User: The target is a DUF1330 domain-containing protein from Rhodobacterales.

Target sequence: MTAYAVVTLNVTDPDMMARYREAAGPAMEKHGVTALHVSPAPKQIEGDGPVPQIIVLLTFPSREAAEAWNTDPEIADVRAMRQNAGESNIFLL

Starting binder: SKSFKEILEDVKKVEEPDAAEEILIAIKKALSVKKMPIEDAFYGEVAFNLMLKKLKDAKNPKFNEYIEAFEKLKEEHAKDFEEVLLSN

Computed backbone of the complex, before any changes:
Amino acid sequence: MTAYAVVTLNVTDPDMMARYREAAGPAMEKHGVTALHVSPAPKQIEGDGPVPQIIVLLTFPSREAAEAWNTDPEIADVRAMRQNAGESNIFLL
Amino acid sequence: SKSFKEILEDVKKVEEPDAAEEILIAIKKALSVKKMPIEDAFYGEVAFNLMLKKLKDAKNPKFNEYIEAFEKLKEEHAKDFEEVLLSN
């Protein structure tokens, strides 16, 4: 059953983030991860909390695929790039 | 013209938001590039958000038109950034 995740991202190292984006494609392809939508300018329409710079909607073939993508040791360096390039939160729905 | 990396460095140095006009002009010129490298898109994202934060934190109605202008340009930059990500 298709699974979904929401990513919130605040970039602190633009060069590292660019390097991450280059490596992210193969890592996502390995686990069937798809970026359904990327918003680099999310608009807050209710509330006054902090607004992330970027919000991404991800799809996975299953929740098991999402967990495998997040724990795969072969792409741990790719995850580290993202974690070092900014503040990243991923919420599996 | 300045790159988004150079623009970000200028925005970091702003102590008073009255520099907004010069930053706005520099961003408009930077956005005129037909194809934007992905690193420029990320530098632009950070520069837009930092400048908007500084203008909003000033809590000065005289800056409202600049806030609107930067939000409009951020939206235009978002389309360029989205295209870069989708071509990945």

Expert: Every structure and change in binding described here is a computational prediction, not an experimental observation.

User: What does V46E do in the first round?

Expert: The modelled interface deteriorates sharply. The binder's V46, in helix 3, rests against the target's V11, and with glutamate there the binder cannot be placed reliably. A charge is probably unwelcome beside that nonpolar side chain. The starting binder remains the template, the best design so far.

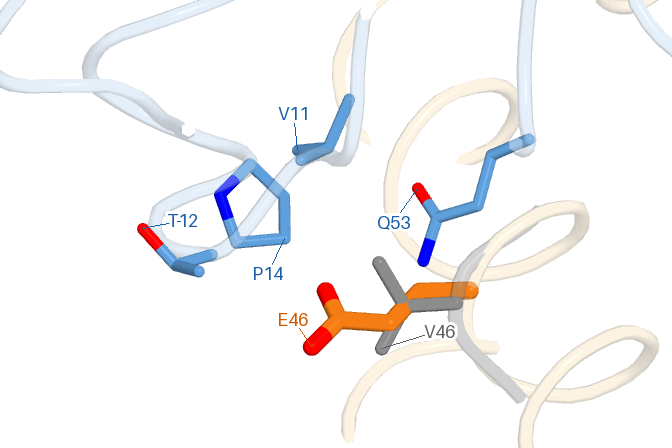
V46E laid onto the earlier pose, with the old side chain gray, the new one orange and target residues V11, T12, P14 and Q53 blue. In every panel, a dashed line is a polar contact in that particular model; some don't hold up in repeat predictions, and the text doesn't count them.

User: And E45I, next door?

Expert: That brings a large predicted gain. The binder's E45 lies against the target's P40, Q53 and I54, whereas isoleucine touches just the nonpolar P40 and I54. A hydrophobic side chain seems to suit that patch better, even though the binder's A78 loses touch with P40 and its F81 with I54. E45I enters the template.

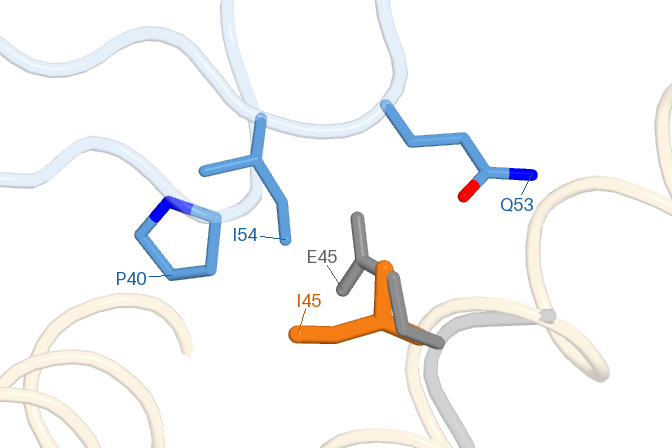
E45I beside the target's P40, Q53 and I54.

User: How does L85I fare, in helix 4?

Expert: The modelled interface improves. Either residue hydrogen-bonds through its backbone to the target's R21, but isoleucine trades leucine's contact with the target's V38 for one with R21 itself. Branching nearer the backbone may fit the arginine better. The binder's F42 loses contact with the target's V11, yet L85I is carried forward.

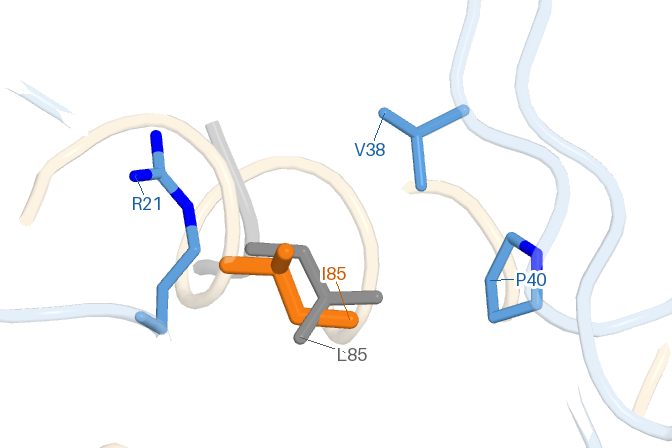
L85I with the target's R21, V38 and P40.

User: What about E39S, in helix 3?

Expert: The predicted loss is large. The binder's E39 only grazes the target's P14, D15 and A18, yet the serine variant has no trustworthy bound arrangement. Such faint contacts do not explain the result. The template is unchanged.

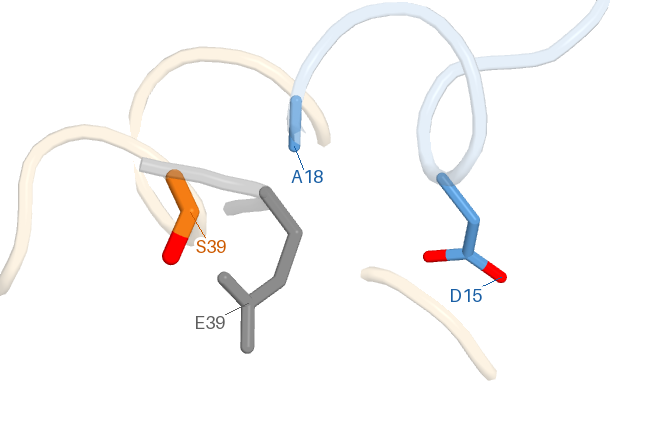
E39S laid onto the earlier pose, near the target's D15 and A18.

User: What happens with I38Y?

Expert: The modelled interface deteriorates. The binder's I38, in helix 3, leans on the target's R21. Tyrosine instead meets the target's A18 and E22 and hydrogen-bonds to the A18 backbone, while the binder's I85 loses its backbone bond to R21. The new contacts apparently fail to repay what is lost at the arginine, so the edit is dropped.

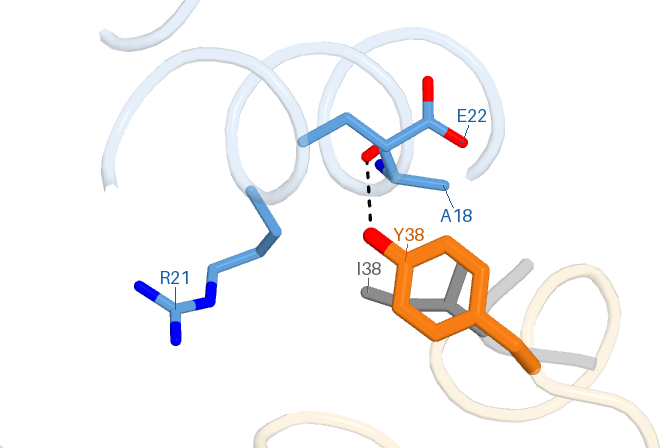
I38Y among the target's A18, R21 and E22.

User: And I85A?

Expert: It gives a large predicted loss. Alanine keeps the backbone hydrogen bond to the target's R21 but loses isoleucine's packing there, and the binder's E82 comes away from the target's V38. This suggests that side-chain bulk matters beyond the hydrogen bond. The template keeps I85.

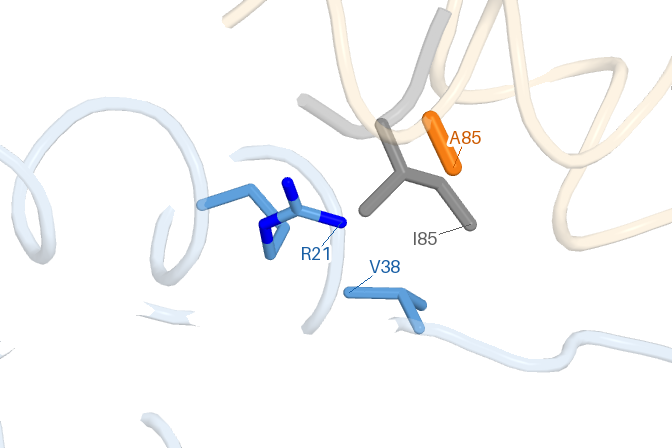
I85A near the target's R21 and V38.

User: This round combines Y43I+V46F in helix 3. What is the outcome?

Expert: The modelled interface deteriorates greatly. The binder's Y43 touches the target's P14 and D15 and hydrogen-bonds to D15; isoleucine, lacking a hydroxyl, retains only P14. Phenylalanine at binder position 46 meets the target's P14 instead of V11. Elsewhere, the binder's E39 gains the target's A18, but its E82 and I85 stop packing against the target's P40 and R21, respectively. Either edit could be responsible, and neither is kept.

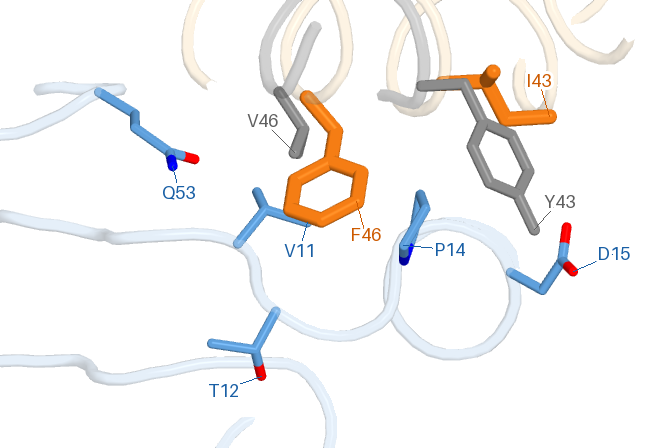
Y43I+V46F with the target's V11, P14 and D15.

User: What about I38L+E39S?

Expert: Together they yield a predicted gain and enter the template. Where the binder's I38 reaches only the target's R21, leucine spans A18, R21 and E22, plausibly fitting along the nonpolar parts of that helix. The binder's S39, like the glutamate before it, just skims the target's P14, D15 and A18. Since E39S alone fares so poorly on the same template, leucine appears to make the difference. Whether serine helps alongside it is unknown.

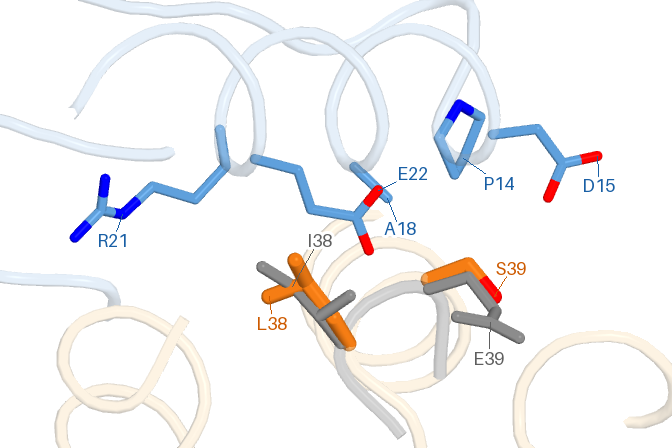
I38L+E39S facing the target's P14, D15, A18, R21 and E22.

User: How does F42H do?

Expert: A large predicted loss follows. From helix 3, the binder's F42 reaches P14, M17, A18 and R21 on the target's helix and I54 on a strand. Histidine gives up A18 and I54. The binder's L38 also loses the target's E22, and its I85 loses the backbone bond to R21. A smaller, more polar ring probably fills this site poorly, so F42 stays.

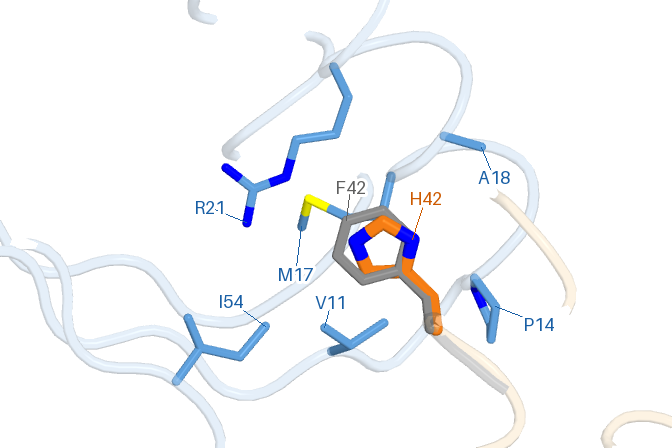
F42H amid the target's P14, M17, A18, R21 and I54.

User: And I45Y?

Expert: The modelled interface deteriorates steeply. Tyrosine keeps isoleucine's contact with the target's P40 and adds a hydrogen bond to its backbone, but leaves the target's I54. The binder's F42 also exchanges I54 for the target's V11, while its L38 and F81 lose the target's E22 and P40, respectively. The ring may be too bulky to let its neighbours settle. The template retains I45.

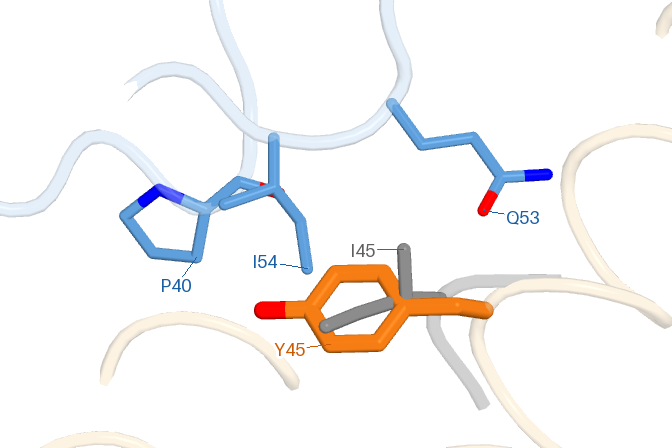
I45Y beside the target's P40, Q53 and I54.

User: What comes of L38K+E82W?

Expert: The result is a predicted loss. Lysine keeps leucine's contact with the target's A18 but not R21 or E22, perhaps because the arginine repels it. In helix 4, tryptophan adds the target's V38 to glutamate's contact with P40. The binder's S39 and F42 also pick up the target's D15 and V11, respectively. The effects of the two edits cannot be separated, and both are discarded.

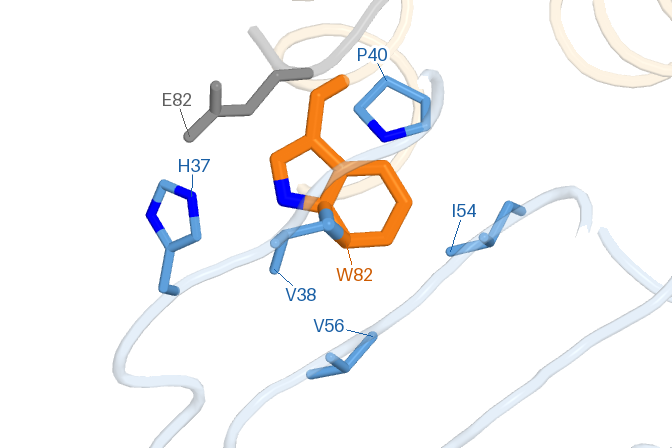
E82W with the target's H37, V38, P40 and I54.

User: What does L38P do?

Expert: The modelled interface deteriorates by a wide margin. Proline holds on to the target's R21 but loses A18 and E22. It also lacks a backbone amide hydrogen and may distort helix 3. New backbone bonds from the binder's V84 and S87 to R21, and a contact between its I85 and the target's V38, do not compensate. L38 stays.

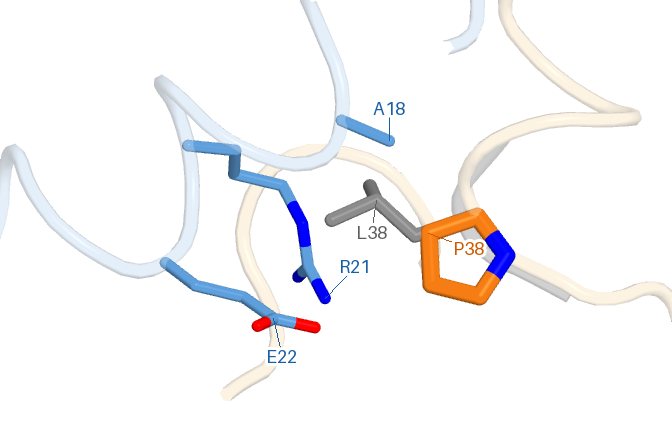
L38P near the target's A18, R21 and E22.

User: And N49W, further along helix 3?

Expert: It produces a large predicted loss. The binder's N49 sits against the target's Q53, while the tryptophan variant cannot be positioned with any certainty. The big ring might crowd this polar spot, but there are no dependable new contacts to confirm that. N49 remains in the template.

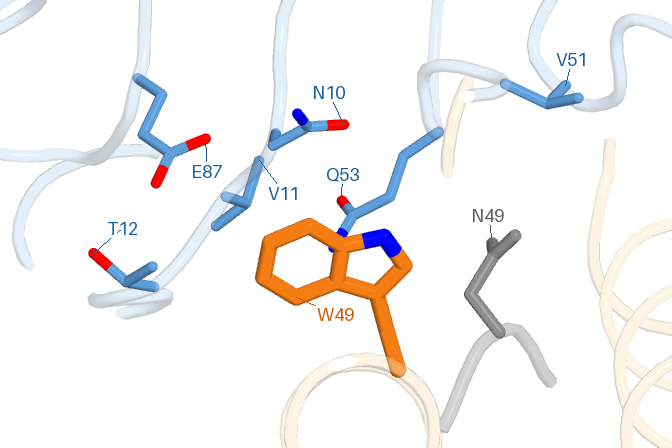
N49W with the target's N10, V11, T12 and Q53.

User: How does the round with F42L+E82L turn out?

Expert: The modelled interface deteriorates severely. Leucine at binder position 42 still meets the target's P14, M17 and A18 but falls short of R21 and I54. At position 82, leucine keeps the target's P40 and adds V38. The binder's L38 loses the target's E22, and its I45 loses P40. Removing the phenyl ring is a plausible cause, in line with F42H, though this pair does not isolate it. Neither edit is retained.

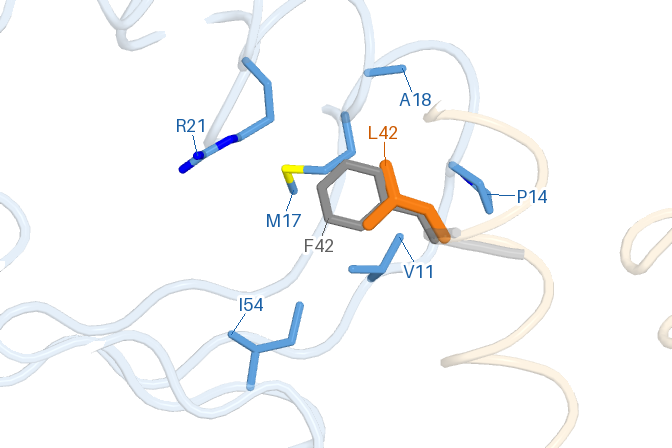
F42L amid the target's P14, M17, A18, R21 and I54.

User: What about A78L, in helix 4?

Expert: That edit causes a large predicted loss. The binder's A78 hardly reaches the target's P40 and A41. Leucine presses against the target's S39 and P40, while the binder's L38 loses the target's E22. Extra bulk here may nudge the binder out of position, so the template keeps alanine.

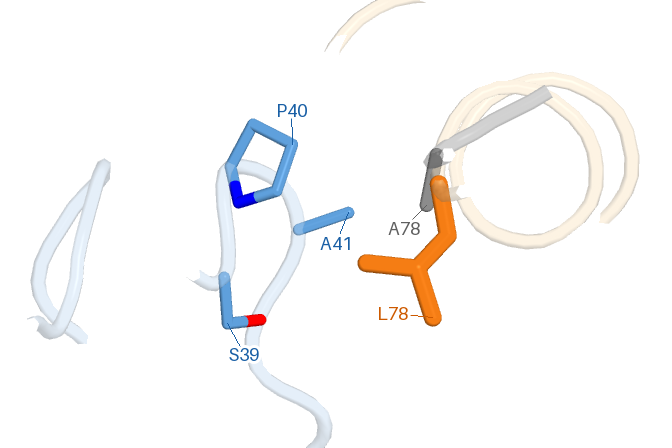
A78L facing the target's S39, P40 and A41.

User: And S39I on the binder?

Expert: The modelled interface deteriorates. Isoleucine turns serine's glancing approach into real contact with the target's D15 and A18. The binder's E82 also gains a hydrogen bond to the target's H37, and its L86 a backbone bond to the target's R21. These added contacts leave the loss unexplained. S39 stays.

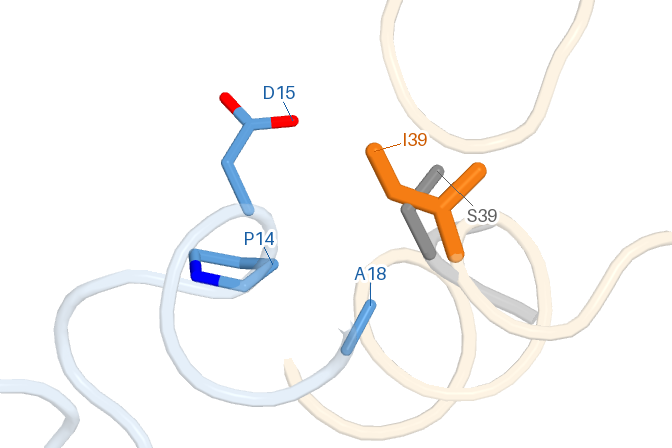
S39I near the target's P14, D15 and A18.

User: What happens with L38E?

Expert: There is a large predicted loss. Glutamate touches the target's R21 and forms a salt bridge with it, but gives up leucine's contacts with A18 and E22. Nonpolar coverage of that helix seems worth more than the charge pair, and the template stands.

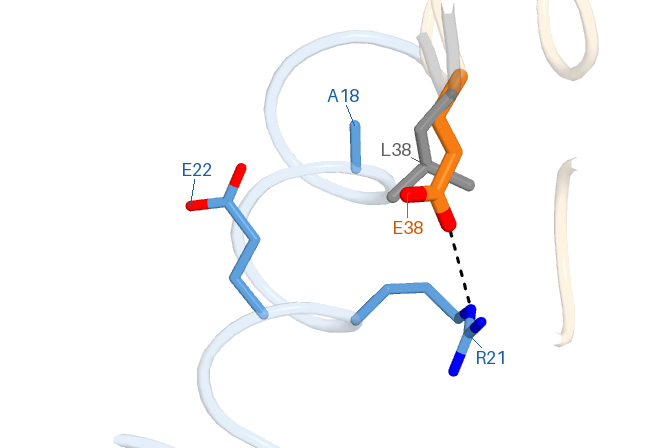
L38E beside the target's A18, R21 and E22.

User: Which design ranks highest overall?

Expert: The one carrying I38L+E39S+E45I+L85I. It shows a large predicted gain over the start, and its interface is modelled with confidence.

Its sequence: SKSFKEILEDVKKVEEPDAAEEILIAIKKALSVKKMPLSDAFYGIVAFNLMLKKLKDAKNPKFNEYIEAFEKLKEEHAKDFEEVILSN

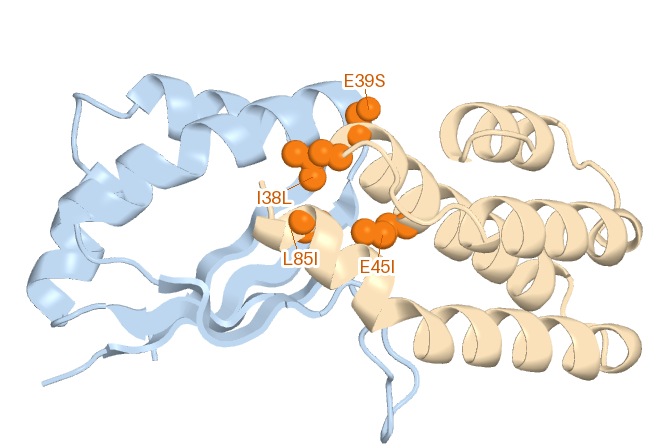
The whole final complex, with the target pale blue, the binder pale orange and the side chains of I38L+E39S+E45I+L85I as orange spheres.

User: So what does this target want from a binder?

Expert: The predictions favor a closely fitted hydrophobic face on binder helix 3. That means leucine at 38 along the target's A18, R21 and E22, phenylalanine at 42 bridging the target's helix and I54, and isoleucine at 45 against P40 and I54. Around them, the best design keeps Y43 bonded to the target's D15, V46 on the target's V11 and N49 beside the target's Q53, although Y43 is never varied alone.

On binder helix 4, they favor a small residue at 78 and isoleucine at 85, whose backbone bonds to the target's R21. The binder's F81 and E82 cover the target's P40, with further support from K74 on the target's A41, L86 on the target's V38 and a salt bridge from E75 to the target's K43.

They disfavor charge at binder positions 38 and 46, proline or tyrosine at 38, smaller side chains at 42 and 85, bulky rings at 45 and 49, and leucine at 78. Position 39 depends on its neighbour: serine is tolerated beside L38 but not I38, and isoleucine does worse than serine. A new hydrogen bond or salt bridge brings no predicted gain here when it comes at the cost of the existing nonpolar fit.